Designing a minibinder for an Adineta protein

The target is the biotin carboxylation domain-containing protein from Adineta.

Target sequence: MFKSVLIANRGEIVIRVARTLRQLGIESIGIYSEADRYSDHVIAVDRAIELKGAPSGEIYLHGDLIIEIAKKEKAEAVFPGYGFLSENADFAQDCESAGLCFIGITSEQI

Starting binder sequence: QNLKKNSKEIKKAAAAILLAILLDEAKDSGDKKKIYRAIKEVLKKNGIDVSKFKSPEEIEKAAQKFVDDYLREQGLIENN

The two are predicted to dock like this:
Amino acid sequence: MFKSVLIANRGEIVIRVARTLRQLGIESIGIYSEADRYSDHVIAVDRAIELKGAPSGEIYLHGDLIIEIAKKEKAEAVFPGYGFLSENADFAQDCESAGLCFIGITSEQI
Amino acid sequence: QNLKKNSKEIKKAAAAILLAILLDEAKDSGDKKKIYRAIKEVLKKNGIDVSKFKSPEEIEKAAQKFVDDYLREQGLIENN
Repeated sequence: MFKSVLIANRGEIVIRVARTLRQLGIESIGIYSEADRYSDHVIAVDRAIELKGAPSGEIYLHGDLIIEIAKKEKAEAVFPGYGFLSENADFAQDCESAGLCFIGITSEQI
Repeated sequence: QNLKKNSKEIKKAAAAILLAILLDEAKDSGDKKKIYRAIKEVLKKNGIDVSKFKSPEEIEKAAQKFVDDYLREQGLIENN
């Protein structure tokens, strides 16, 4: 079983997934933009990392930054949720190339 | 090195997590059809014959069994 999963999203989906991961005994790592600093999903995850280096409106779409933090925080997998990068095949492949398991819903799951 | 040996376990772990998330989402979704399609696809890719499922309840039960069986294999839940 993975020890930790990074949730590459914001808002209610993060809260729901963090709860599910906790029930499975998995650490949840969340991310947030400056604008979301006080959002409920930040306190719902086991660890929350503020991402900088891109405008706040683009943080959840910044795949390279997300992968960089996932590796730094030693996440074993990335769950993208819905929207943002969840249907981005390049991001899914970049995760796998970086040694991160992409837990995607839609590709082949995409 | 033991990566090849564990690739099947990594796939199972990802599937278990994804099914648990999808099952939770299905409880509150107004449009469950997309969620059930996703569940069936995950099960199929993990060796489960999904052609026999006749109802959403059968899909949910198979997904829950997959999750429970995996957690039991990992020693994360108890059964008596």

All structures and binding effects described here are computed predictions; none has been measured.

Step 1. Q: Should I expect the binder substitutions Tyr70→Lys/Leu76→Ile to boost binding? A: No, expect little change. In helix 3, Tyr70 rests against the target's Met1 and hydrogen-bonds to its backbone, whereas lysine only grazes it. Isoleucine at loop position 76 keeps leucine's contact with Met1, and binder Gln74 gains one, perhaps compensating. The starting design remains the parent sequence, on which the next step builds.

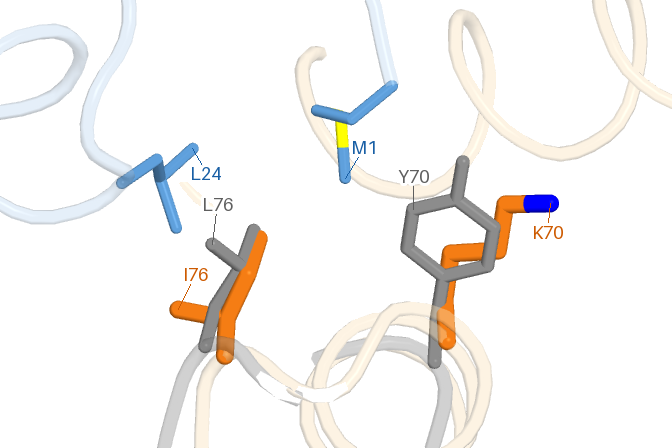
Tyr70→Lys/Leu76→Ile, with old side chains in gray, new ones in orange, and target Met1 and Leu24 in blue. Throughout, dashed lines are the polar contacts of just the one model drawn; the text goes by what most predictions agree on, which may be fewer bonds.

Step 2. Q: Is Ile17→Val/Asp28→Tyr worth synthesizing for tighter binding? A: Likely yes; predicted binding improves. Both sites lie in helix 1. The smaller Val17 keeps target Met1, Phe2 and Ile103 but loses Ile26. Tyr28 gives up a salt bridge to target Arg16 yet still lies against it, a pairing that can suit an aromatic ring. Binder Asp24 also loses its bonds to Arg16, while Ala38 reaches target Ile105. Neither substitution can be credited alone, and both join the parent sequence.

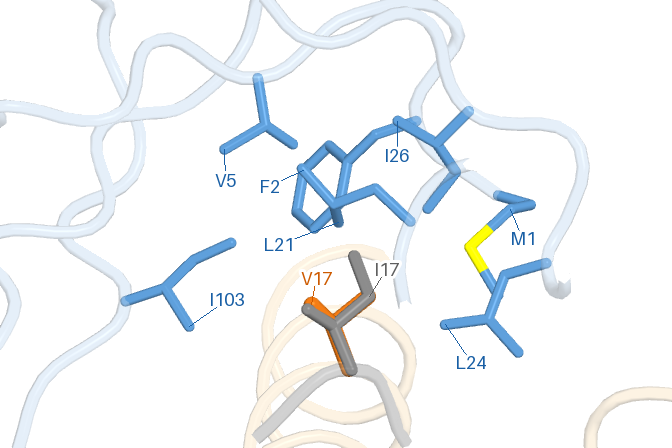
Ile17→Val among target Met1, Phe2, Ile26 and Ile103.

Step 3. Q: Does Leu18→Met/Asp24→Gln raise binding? A: It doesn't; predicted binding is flat. In helix 1, the flexible Met18 adds target Phe79 and Ile105 to leucine's contacts with Ile103 and Gly104. Gln24 forfeits the salt bridge that Asp24 now makes with target Arg19. Gain and loss may cancel, and the parent sequence stands.

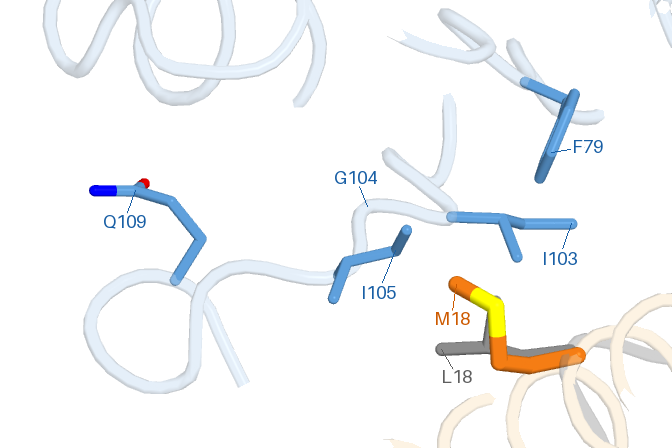
Leu18→Met beside target Phe79, Ile103, Gly104 and Ile105.

Step 4. Q: What's the verdict on Asp24→Ser/Tyr28→Trp? A: Neutral, with modelled binding about the same, so neither is kept. Ser24 loses the salt bridge to target Arg19 and only brushes Thr20. Trp28 leans on target Arg16 as tyrosine does, so the larger ring finds no new partner.

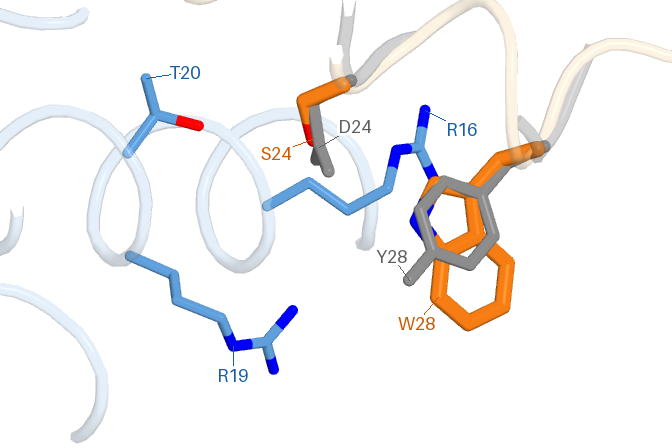
Asp24→Ser/Tyr28→Trp near target Arg16, Arg19 and Thr20.

Step 5. Q: Is binding preserved in the Ala13→Leu/Ala14→Trp variant? A: No, it is predicted to fall, and the pair is dropped. Both helix 1 alanines sit against target Phe2. Leu13 meets target Lys3 instead, and Trp14 reaches Val5, Glu76, Ala77, Cys101 and Ile103. The binder shifts, and its Val17 loses target Phe2 and Ile103, suggesting that the added bulk disturbs a close fit.

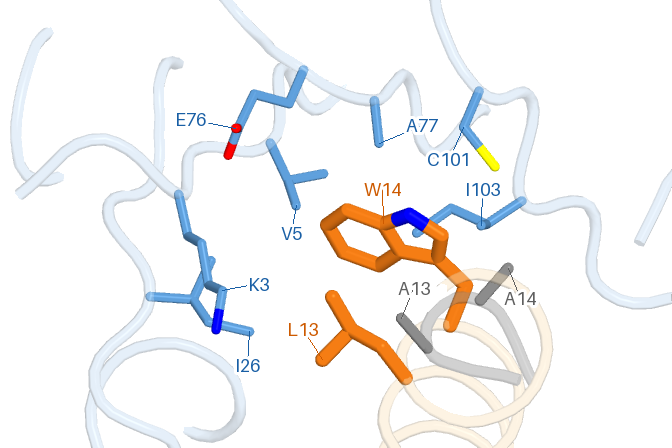
Ala13→Leu/Ala14→Trp with target Lys3, Val5, Cys101 and Ile103.

Step 6. Q: Should I expect Ile21→Gln/Tyr70→Met to boost binding? A: No, expect a decline. Gln21 in helix 1 keeps isoleucine's contacts with target Val17 and Phe79 and adds a hydrogen bond to Thr20, but burying an amide among nonpolar groups may be costly. Hydrogen bonds also vanish between binder position 70 and target Met1, and between binder Glu25 and target Tyr82. The parent sequence stays.

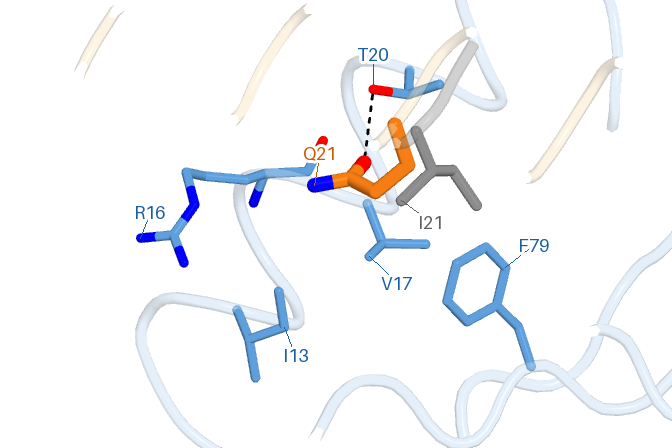
Ile21→Gln facing target Val17, Thr20 and Phe79.

Step 7. Q: Is Asp24→Asn/Ala38→Met worth making if I want tighter binding? A: Yes, probably, since computed binding is stronger. Asn24 trades the salt bridge with target Arg19 for glancing contact with Arg16 and Thr20. In helix 2, Met38 touches target Ile105 as alanine does, though its longer side chain may cover that nonpolar residue better. Binder Glu25 also settles against target Arg16. Both substitutions carry forward, their separate effects unknown.

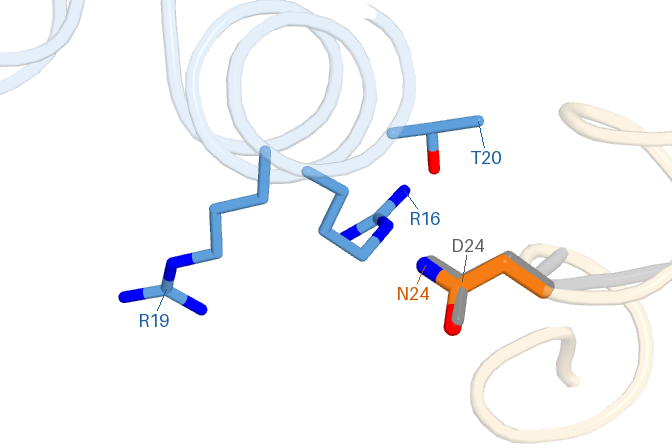
Asp24→Asn near target Arg16, Arg19 and Thr20.

Step 8. Q: Does Ala13→Thr/Leu18→Val raise binding? A: It doesn't; it lowers predicted binding and is set aside. Thr13 adds target Met1 to its Phe2 contact, but the shorter Val18 loses target Gly104, and binder Val17 loses target Ile103. Both newcomers branch close to the backbone, which may also make helix 1 less stable.

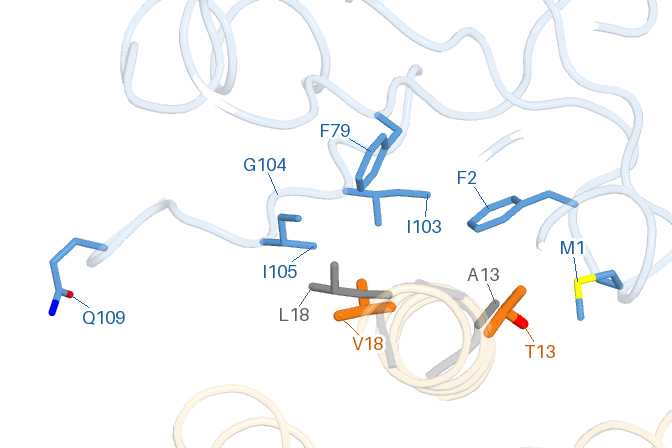
Ala13→Thr/Leu18→Val with target Met1, Phe2, Ile103 and Gly104.

Step 9. Q: What's the verdict on Lys11→Asn/Leu22→Phe? A: Unfavourable, with weaker binding predicted. In helix 1, position 11 has no lasting target contact either way. Leu22 hardly reaches target Ile105, while Phe22 presses on both Ile105 and Tyr82. Binder Glu25 loses its hydrogen bond to that tyrosine, so the ring may disturb a neighbour, though a cost from Asn11 cannot be excluded. Neither is kept.

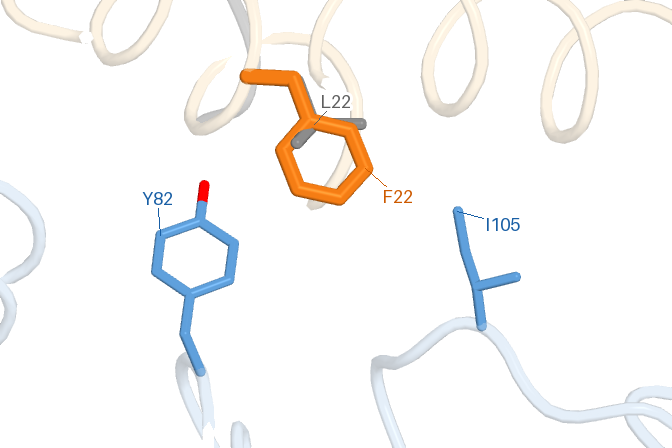
Leu22→Phe beside target Tyr82 and Ile105.

Step 10. Q: Is binding preserved with Ala20→Ile/Ile21→Val? A: No, modelled binding is reduced. In helix 1, Ile20 firms up alanine's faint contacts with target Thr20 and Leu24, and Val21 retains target Val17 and Phe79. However, binder Val17 loses target Met1, and the hydrogen bonds from binder Glu25 and Tyr70 disappear. Local gains may come at the expense of the wider fit, and the parent sequence is unchanged.

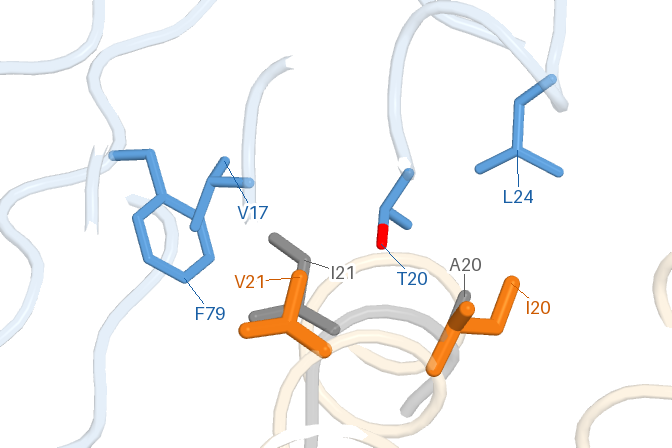
Ala20→Ile/Ile21→Val against target Val17, Thr20, Leu24 and Phe79.

Step 11. Q: Should I expect Asn24→His/Glu25→Gln to boost binding? A: No, expect a large decline. His24 stays as marginal as asparagine. Glu25, in helix 1, touches target Ile13, forms a salt bridge with Arg16 and hydrogen-bonds to Tyr82; neutral glutamine holds none of these. Binder Tyr28 also loses Arg16, and Leu18 loses target Ile103. The missing charge is a plausible cause, although it is not tested alone. Both are discarded.

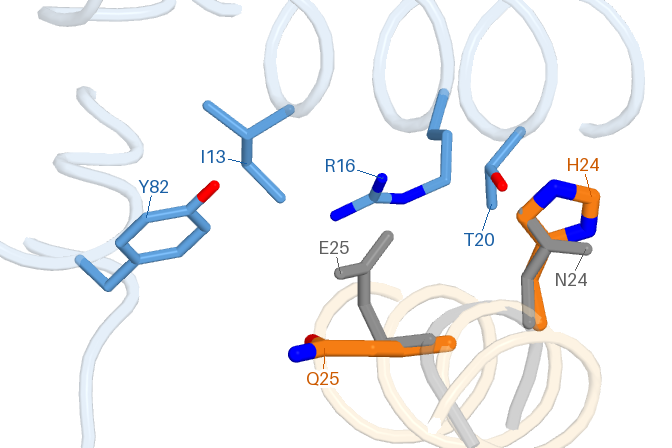
Asn24→His/Glu25→Gln with target Ile13, Arg16, Thr20 and Tyr82.

Step 12. Q: Is Ile21→Ala/Val42→Ile worth synthesizing for tighter binding? A: No, it is expected to bind worse, so the parent sequence stands. Ala21 still touches target Phe79 but no longer reaches the target's Val17, probably leaving nonpolar space unfilled. Binder Val17 and Glu25 lose links to target Met1 and Tyr82, respectively. Position 42, in helix 2, has no consistent target contact with either side chain.

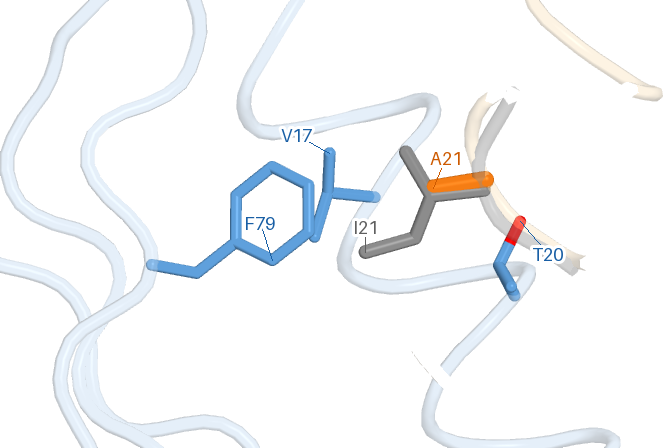
Ile21→Ala facing target Val17, Thr20 and Phe79.

Step 13. Q: Does Val17→Trp/Tyr28→Gln raise binding? A: It doesn't; it lowers predicted binding sharply and is dropped. In the parent sequence, Val17 nestles among target Met1, Phe2 and Ile103, and Tyr28 lies against target Arg16. The variant cannot be placed reliably on the target, so there are no new contacts to interpret. Tryptophan may simply be too large for the site.

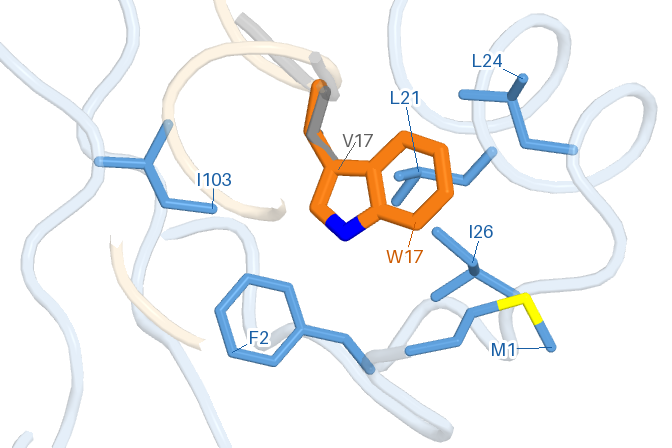
Val17→Trp with target Met1, Phe2, Ile26 and Ile103.

Step 14. Q: What's the verdict on Asn2→Arg/Tyr28→His? A: Neutral; computed binding hardly moves, and neither is adopted. Binder loop position 2 has no stable target contact before or after. His28 keeps tyrosine's contact with target Arg16, as tryptophan does in step 4, suggesting that several flat rings can serve here.

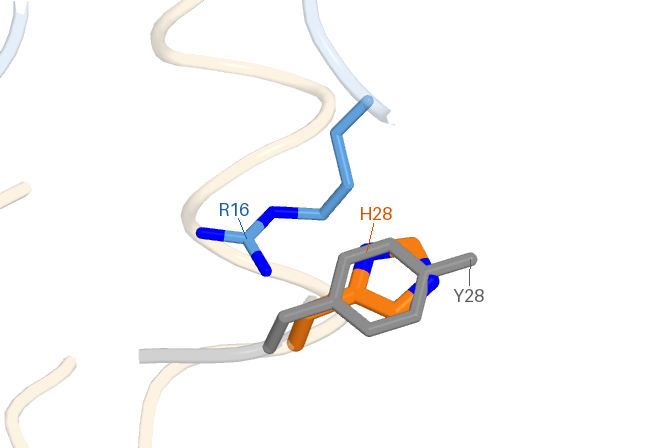
Tyr28→His beside target Arg16.

Step 15. Q: Is binding preserved in the Ile10→Trp/Glu25→Asp variant? A: No, it is predicted to weaken. Trp10 in helix 1 keeps target Phe2 and Cys101 and adds Gly99 and Leu100. Asp25 retains the salt bridge to target Arg16 and the hydrogen bond to Tyr82 but, one carbon shorter, loses snug contact with Ile13 and Arg16. Reach may matter alongside charge, or tryptophan may fit poorly. The parent sequence stays.

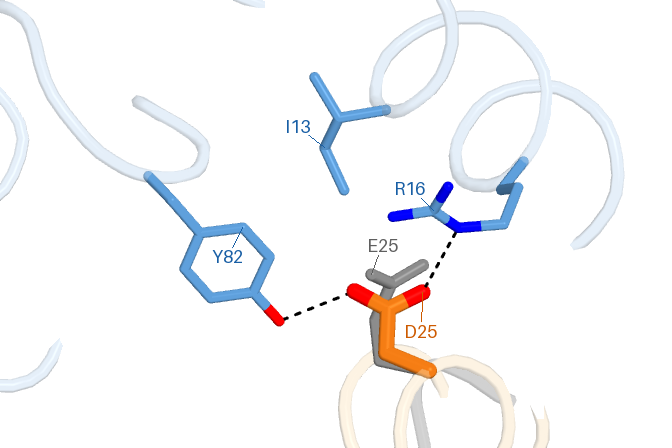
Glu25→Asp among target Ile13, Arg16 and Tyr82.

Step 16. Q: Should I expect Lys5→Met/Tyr70→Phe to boost binding? A: Yes, a boost is predicted. Lys5, in a loop, has no regular target partner, whereas methionine settles onto target Met1 and Phe2. Phe70 stays against Met1 without tyrosine's hydrogen bond, and binder Ile21 gains target Thr20. Together the substitutions probably bury more of the target's nonpolar N-terminal patch, and both enter the parent sequence.

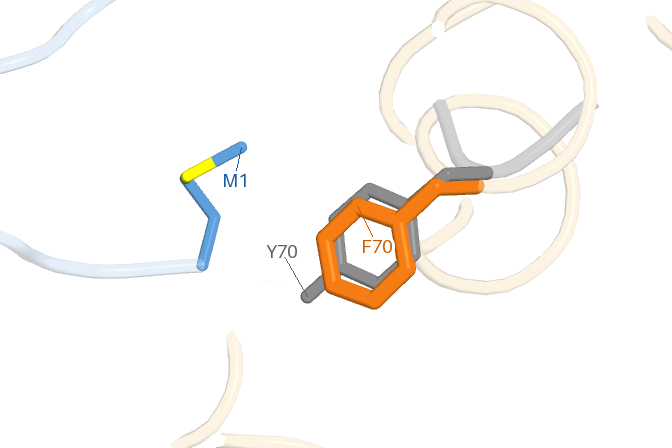
Tyr70→Phe beside target Met1.

Step 17. Q: Is Leu18→Ala/Lys45→Gln worth making for tighter binding? A: Probably not; predicted binding looks unchanged. Ala18 only skims target Ile103 and Ile105, which leucine contacts firmly, but binder Leu22 now meets Ile105 and may compensate. In helix 2, Gln45 gives up just a faint contact with target Glu108. Neither carries forward.

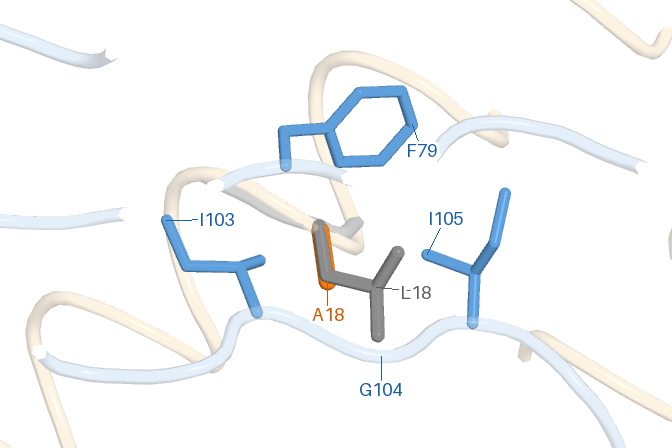
Leu18→Ala near target Phe79, Ile103, Gly104 and Ile105.

Step 18. Q: Does Asn2→Glu/Ala13→Trp raise binding? A: It doesn't; modelled binding falls steeply, and the pair is rejected. Binder position 2 still has no settled partner. Trp13 keeps target Phe2 and extends to Val5, Ala77 and Ile103, while binder Val17 loses target Met1 and Phe2, and Ile21 loses target Thr20. As in step 5, bulk here seems to displace existing contacts.

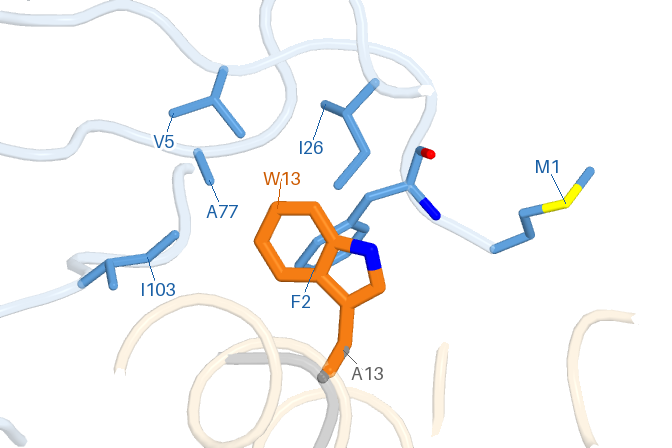
Ala13→Trp among target Phe2, Val5, Ala77 and Ile103.

Step 19. Q: What's the verdict on Ile10→Leu/Leu76→Gly? A: Unfavourable, with weaker binding expected. Leu10 holds target Phe2 but loses Cys101, and Gly76 has no side chain to rest on target Met1. Binder Ile21 also loses target Thr20. Thinner nonpolar coverage could explain the decline, and the parent sequence is retained.

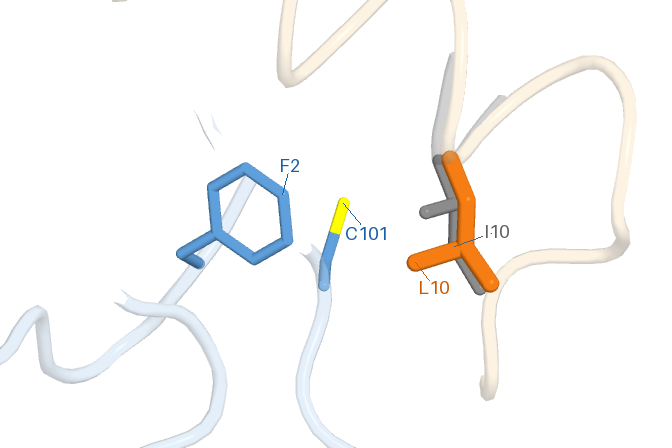
Ile10→Leu beside target Phe2 and Cys101.

The best design comes from step 16 and carries Lys5→Met/Ile17→Val/Asp24→Asn/Asp28→Tyr/Ala38→Met/Tyr70→Phe. It is predicted to bind far better than the starting binder.

Final binder sequence: QNLKMNSKEIKKAAAAVLLAILLNEAKYSGDKKKIYRMIKEVLKKNGIDVSKFKSPEEIEKAAQKFVDDFLREQGLIENN

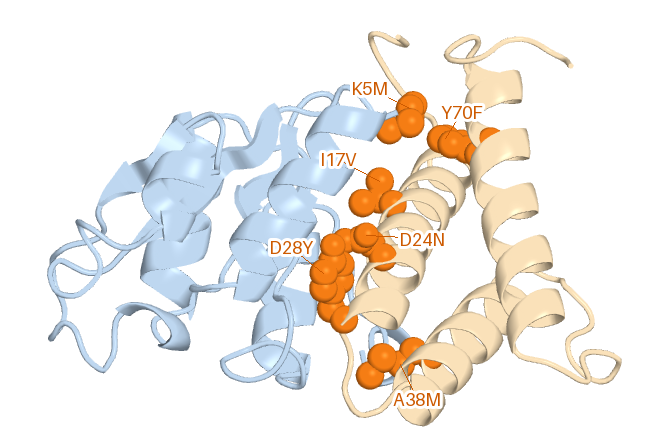
The whole final complex, with the target in pale blue, the binder in pale orange, and side chains that differ from the start as orange spheres.

What does this target want from a binder? Because the substitutions come in pairs, lessons about single positions are inferences. The predictions favour nonpolar cover for target Met1 and Phe2, supplied by binder Met5, Ile10, Val17, Phe70 and Leu76, with small alanines at 13 and 14 letting helix 1 sit close. Further along that helix, they favour Ile21 against target Val17, Thr20 and Phe79, and both glutamate at 25 and an aromatic ring at 28 against target Arg16. Binder Met38 and Leu18 cover target Ile105, although position 18 appears more forgiving, and position 24 seems not to need a charge.

The predictions disfavour bulky residues at binder positions 13, 14 and 17, a smaller or polar residue at 21, and a neutral or shorter one at 25. Extra contacts alone are a poor guide: several variants gain them while losing established ones, and their predicted binding falls.